# Reshaping a minibinder against the nucleoid-associated protein FRY97_04200

The starting design is a 73-residue minibinder that the model cannot place reliably on its target, the nucleoid-associated protein FRY97_04200 from Bacteroidota. All structures here are predicted, and every outcome comes from comparing computed interfaces, with nothing measured.

Target: MLGDMEERQKEMRKKLAEISVTGTSPEGAVTVTANANRQITDIAIDQEQLDWSDVEMVQDLVLAAVNQALELAAAKEAEETQRMVKDMLPPGLGNLGNLFG

Starting binder: SRLRARMRVIAKEEGDDGRVTITLLLRVEDLDTGEERFIRITITRDPDDPSEPVEVEVERLADEDEYLALLNS

A model of the two together, with the target as the first chain:
Amino acid sequence: MLGDMEERQKEMRKKLAEISVTGTSPEGAVTVTANANRQITDIAIDQEQLDWSDVEMVQDLVLAAVNQALELAAAKEAEETQRMVKDMLPPGLGNLGNLFG
Amino acid sequence: SRLRARMRVIAKEEGDDGRVTITLLLRVEDLDTGEERFIRITITRDPDDPSEPVEVEVERLADEDEYLALLNS
Repeated sequence: MLGDMEERQKEMRKKLAEISVTGTSPEGAVTVTANANRQITDIAIDQEQLDWSDVEMVQDLVLAAVNQALELAAAKEAEETQRMVKDMLPPGLGNLGNLFG
Repeated sequence: SRLRARMRVIAKEEGDDGRVTITLLLRVEDLDTGEERFIRITITRDPDDPSEPVEVEVERLADEDEYLALLNS
């Protein structure tokens, strides 16, 4: 019935990996793409907005975009996990959650 | 989950072709579980041709030992 939770968790992670979010540095010089399984999948940089001689600036901007992307990914993961768990309940049992509120 | 990210530049290299590569190490910790992920980011550009897109490579490292080996190299 509620059988192989390991296989359901694996399927949930697979679905989470299909959902993307983006974080940006201030002014948009660096954009980081992550998925809801908290994996960073891409980094894009607008080199015209960067002083490449200032390595600490590059580091700070990349980190800012990474932090925002990961924050958004965690929020998206929480939303989708809650929805997926609700969808796994048999019809009728999903309504029981509302009754005990 | 709450995540914490830390980053360090570990290299800035100029290749034979004049292109500049910056290597960053990123360490991400899940503050609720203590799990960590380690990522190498390599950014390469031609400083003489700003119209050429920046090349970015993102590689997940296997574990903390690989991360520390790169950090200390």

Each variant is made from, and compared with, the best design so far, called the parent.

## 1. Positions 41 and 45

With histidine in place of Ile41 and aspartate in place of Arg45, the binder ranks lower. Both changes lie on its third strand. Neither design settles into a dependable pose, so contacts cannot explain the result.

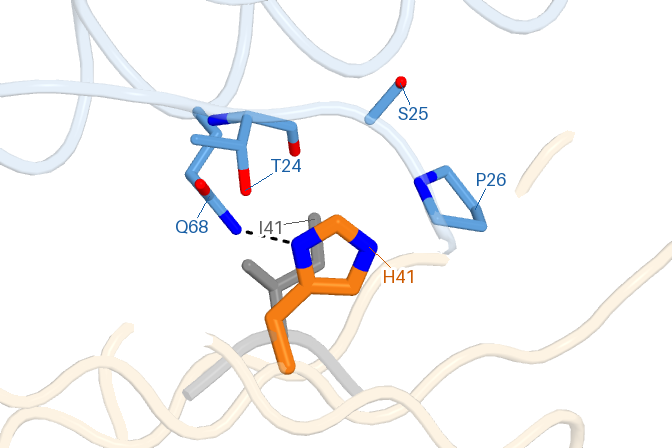
Histidine in place of Ile41 near target Thr24, Ser25, Pro26 and Gln68, with the old binder laid onto the new pose (old side chain gray, new orange, target residues blue). Here and below, any dashes link polar atoms that lie close in one sampled model; the description keeps to bonds found in a majority of the models.

## 2. Position 3

Tyrosine in place of Leu3, on the binder's first strand, is predicted to diminish binding. Placement is uncertain both before and after, leaving no way to tell what the ring meets. The starting design remains the parent.

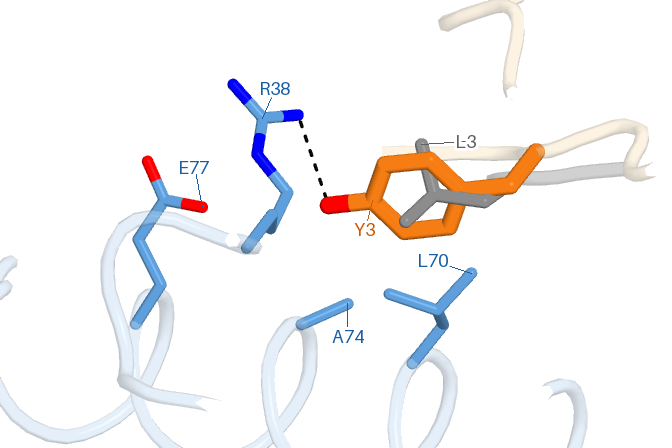
Tyrosine in place of Leu3, with target Arg38, Leu70, Ala74 and Glu77.

## 3. Position 39

Histidine in place of Ile39 improves the modelled interface greatly. The binder now takes a defined pose, yet this third-strand histidine makes no consistent contact with the target. Its effect may be indirect, since the contacts offer no explanation. His39 is carried forward.

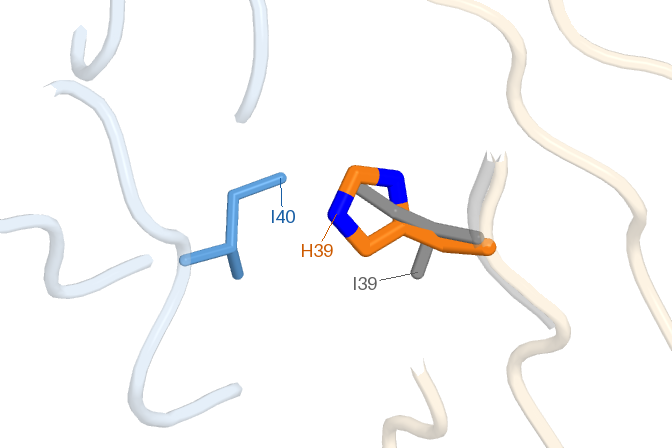
Histidine in place of Ile39, with target Ile40.

## 4. Positions 22 and 24

Tyrosine in place of Ile22, together with glutamine in place of Leu24, ranks far lower. On the parent's second strand, Ile22 rests against target Trp52 and Val58, and Leu24 against target Gln59 and Val62. The variant has no reliable pose. Added bulk or polarity may disturb this largely nonpolar patch, but the changes cannot be judged separately.

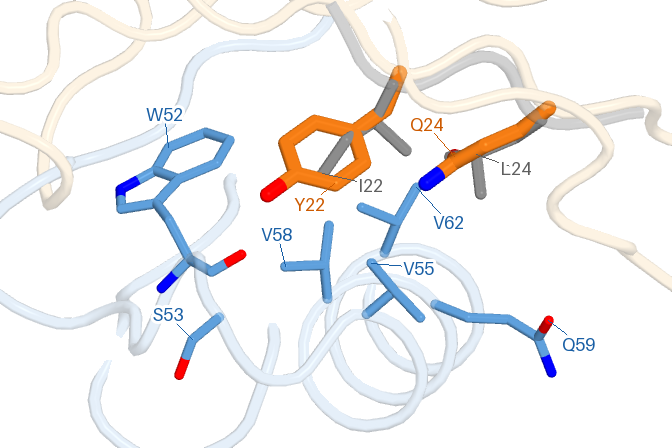
Tyrosine in place of Ile22 and glutamine in place of Leu24, laid onto the parent's pose, with target Trp52, Val58, Gln59 and Val62.

## 5. Position 58

The modelled interface deteriorates sharply with tyrosine in place of the binder's Val58. This fourth-strand valine lies against target Ile43, whereas tyrosine touches target Ile40 and hydrogen-bonds to its backbone. Binder Glu52 also loses its backbone hydrogen bond to target Gln47. The larger ring probably shifts the binder, costing more than its new bond returns.

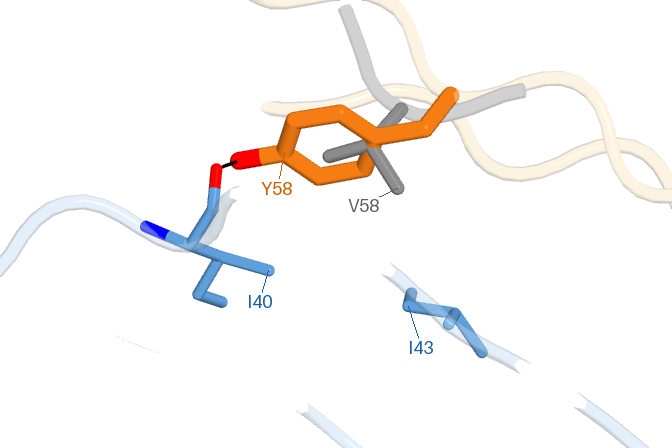
Tyrosine in place of Val58, with target Ile40 and Ile43.

## 6. Position 43

Leucine in place of the binder's Ile43 makes it less likely to bind, by the model. Both side chains reach from the third strand to target Ile45 and Trp52, but in the variant binder Val56 loses touch with target Ile45. The two are isomers, so shape seems to matter here as well as hydrophobicity.

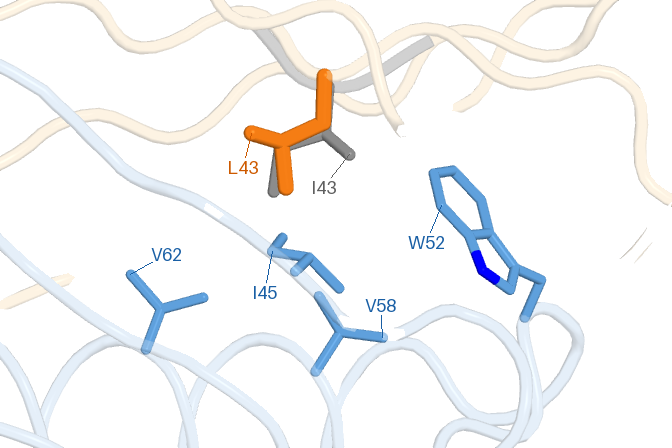
Leucine in place of Ile43, with target Ile45, Trp52, Val58 and Val62.

## 7. Position 56

Methionine in place of Val56 is predicted to diminish binding substantially. The fourth-strand valine nestles against target Ile43 and Ile45, while with methionine the pose becomes uncertain. A compact, branched side chain may fit these strand residues better than a long, flexible one.

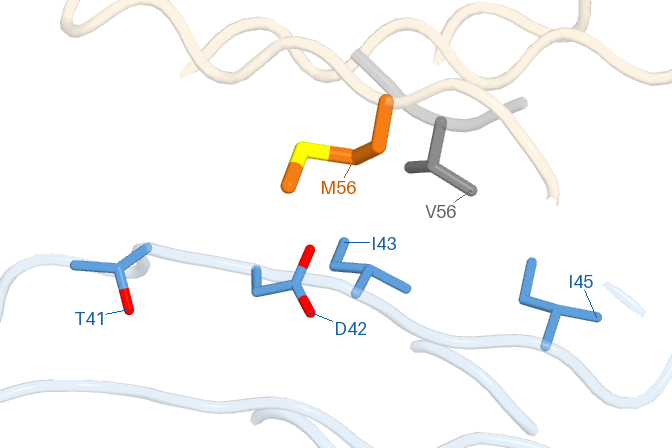
Methionine in place of Val56, with target Thr41, Asp42, Ile43 and Ile45.

## 8. Positions 3 and 26

A variant with tyrosine in place of Leu3 and methionine in place of Leu26 ranks far higher. Tyr3 keeps leucine's contacts with target Arg38 and Leu70 and adds Ala74. On the second strand, Met26 retains target Val66 and also reaches Ile40. Binder Arg2 now touches target Ala74 and forms a salt bridge with Glu77, though it nears the similarly charged Arg38.

Broader coverage of nonpolar surface may explain the gain, but neither change can be credited alone. The same tyrosine ranked lower in variant 2, without His39 or Met26. Both changes enter the parent.

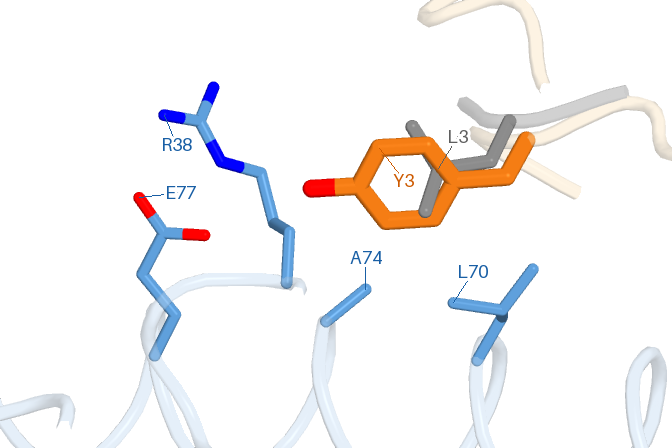
Tyrosine in place of Leu3, with target Arg38, Leu70, Ala74 and Glu77.

## 9. Position 50

Valine in place of Pro50 is predicted to boost binding. In this binder loop, proline only grazes target Gln47, whereas valine settles against Glu48. Removing proline's ring may free the backbone to approach the target helix. Val50 is kept.

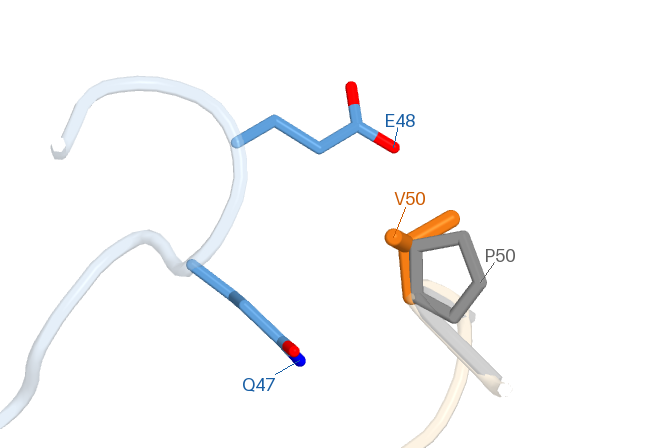
Valine in place of Pro50, with target Gln47 and Glu48.

## 10. Position 3

With alanine in place of Tyr3, the ranking is essentially unchanged. In this parent, tyrosine touches target Arg38, Leu70 and Ala74 and hydrogen-bonds to Glu77; alanine retains only Leu70. Binder Glu35 and Arg37 also lose contacts with target Arg38, and Met26 leaves target Ile40.

New contacts may compensate: binder Ser1 and Ala5 gain backbone hydrogen bonds to target Glu77 and Asn67, respectively, and binder Ile22 meets target Val55. The ring appears dispensable, though the parent keeps Tyr3.

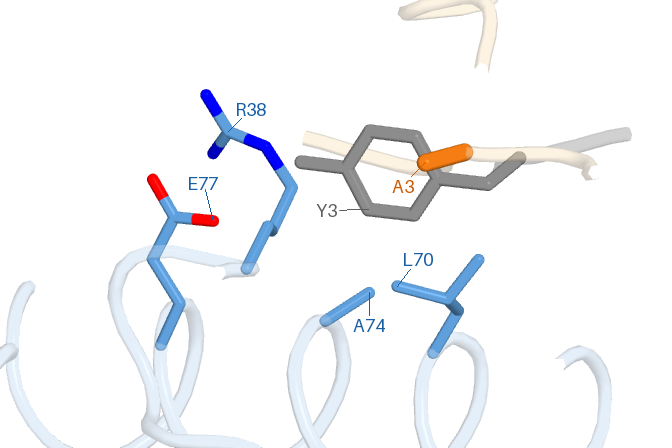
Alanine in place of Tyr3, with target Arg38, Leu70, Ala74 and Glu77.

## 11. Position 45

Glutamine in place of Arg45 leaves the binder much less likely to bind, by the model. Both lie against target Gln47 and Trp52, but the hydrogen bond moves from Gln47 to Trp52. Binder Val20, Ile22 and Leu24 gain contacts, while loop residues Val50 and Val54 lose target Glu48 and Trp52, respectively. Arginine's reach to Gln47 may help hold that loop in position.

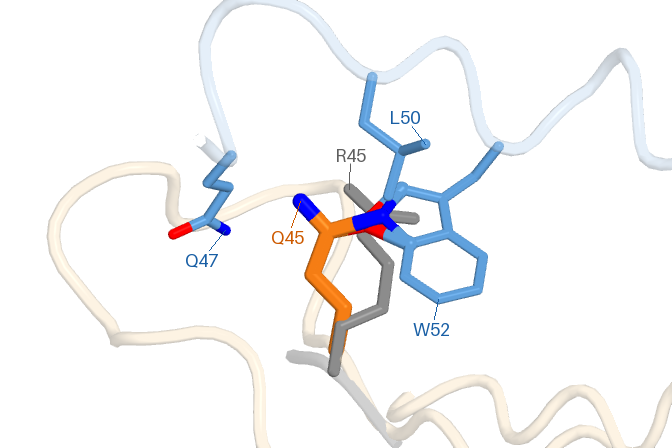
Glutamine in place of Arg45, with target Gln47, Leu50 and Trp52.

## 12. Position 43

Arginine in place of the binder's Ile43 causes the modelled interface to deteriorate severely. Isoleucine's fit against target Ile45 and Trp52 gives way to an uncertain pose. A long, charged side chain probably suits this hydrophobic site poorly, where even leucine ranked lower.

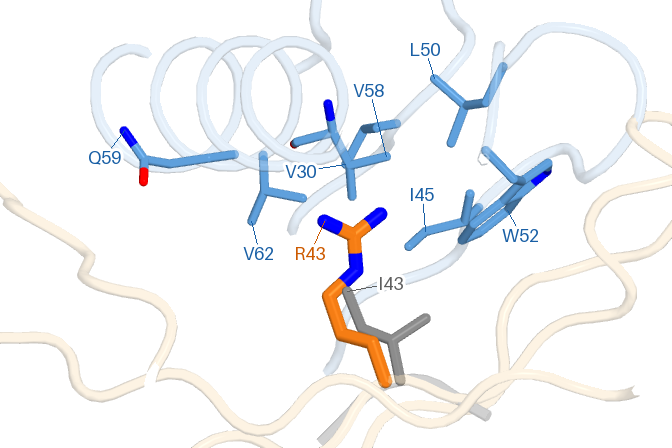
Arginine in place of Ile43, laid onto the parent's pose, with target Val30, Ile45, Trp52, Val58 and Val62.

## 13. Position 41

The design ranks much lower with arginine in place of Ile41. The parent's isoleucine leans on target Ile43, and without it the model cannot settle on a placement. Losing that nonpolar pairing, and perhaps burying a charge, are plausible causes.

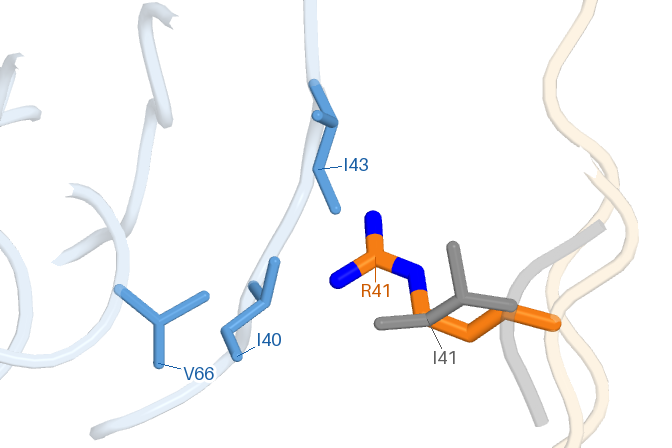
Arginine in place of Ile41, laid onto the parent's pose, with target Ile40, Ile43 and Val66.

## 14. Position 45

Tyrosine in place of Arg45 is predicted to diminish binding markedly. Arginine lies along target Gln47 and Trp52 and hydrogen-bonds to Gln47, but the variant has no dependable pose. Like glutamine, tyrosine can form hydrogen bonds, which suggests that arginine's length, flexibility or charge is what counts.

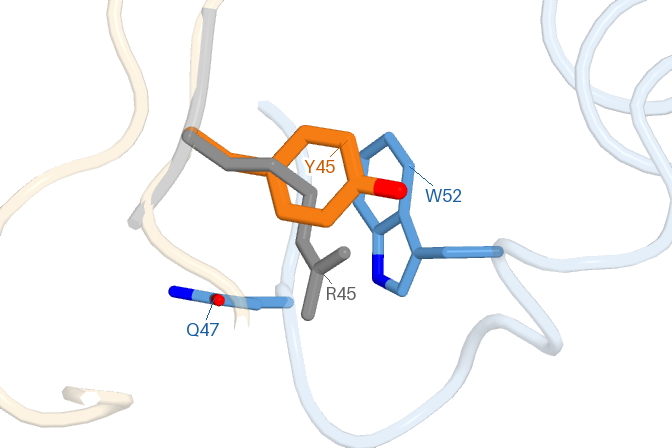
Tyrosine in place of Arg45, laid onto the parent's pose, with target Gln47 and Trp52.

## 15. Positions 3 and 41

With isoleucine in place of Tyr3 and serine in place of Ile41, the modelled interface deteriorates greatly. The pose becomes unreliable, so neither Tyr3's contacts around target Leu70 nor Ile41's with target Ile43 can be traced. Serine is the likelier cause, since position 3 tolerated alanine and every variant lacking Ile41 ranked lower, but neither change is isolated.

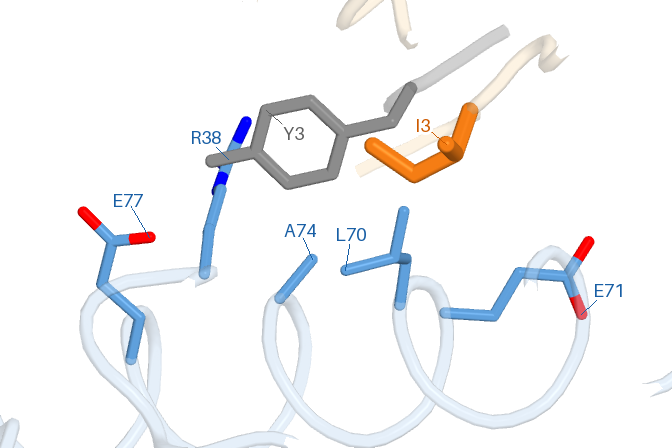
Isoleucine in place of Tyr3, with target Arg38, Leu70, Glu71, Ala74 and Glu77.

## 16. Position 12

Arginine in place of Lys12 makes the design far less likely to bind, by the model. From the binder's first strand, lysine touches target Val55 and hydrogen-bonds to the backbone of Trp52. Arginine keeps the charge and the Val55 contact but loses the bond, perhaps because its broad, flat tip fits less well.

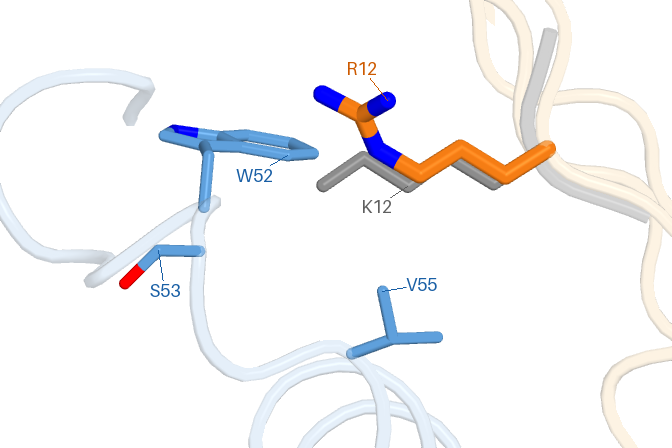
Arginine in place of Lys12, with target Trp52, Ser53 and Val55.

## The final design

Variant 9 is the best overall, carrying Tyr3, Met26, His39 and Val50. It ranks far higher than the start, and its interface is predicted with confidence.

Final binder: SRYRARMRVIAKEEGDDGRVTITLLMRVEDLDTGEERFHRITITRDPDDVSEPVEVEVERLADEDEYLALLNS

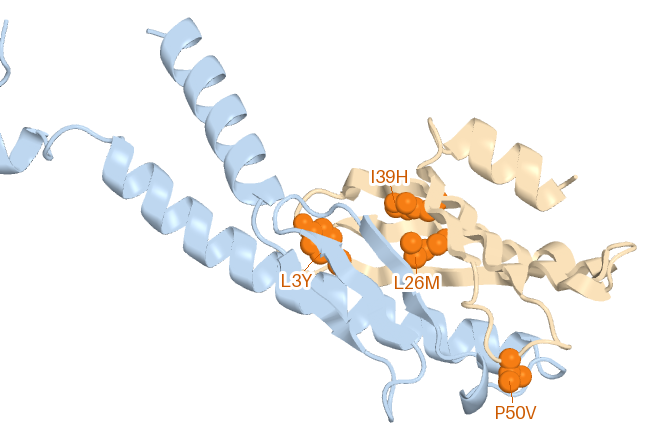
The whole final complex, with the target pale blue, the binder pale orange and side chains that differ from the start as orange spheres.

## What this target wants

The predictions favor a hydrophobic strand face, with binder Ile41, Ile43, Val56 and Val58 covering target Ile43, Ile45 and Trp52. Branched, nonpolar side chains suit these positions. Alongside them, binder Ile22, Leu24, Met26 and Val28 meet target Trp52, Val62, Val66 and Leu70, respectively, although none was changed alone.

At the edges, the model prefers binder Lys12 for the backbone of target Trp52, Arg45 for target Gln47, and valine over proline at position 50. Histidine is favored at binder position 39 despite lacking a steady contact, while position 3 accepts tyrosine or alanine. Salt bridges from binder Asp30 and Glu35 to target Arg38, and backbone hydrogen bonds from binder Met7 and Val9 to target Gln59, are present but not tested directly.

The predictions argue against adding charge or bulk to the hydrophobic face, and against assuming that similar residues are interchangeable: leucine in place of binder Ile43 and arginine in place of Lys12 both diminish predicted binding.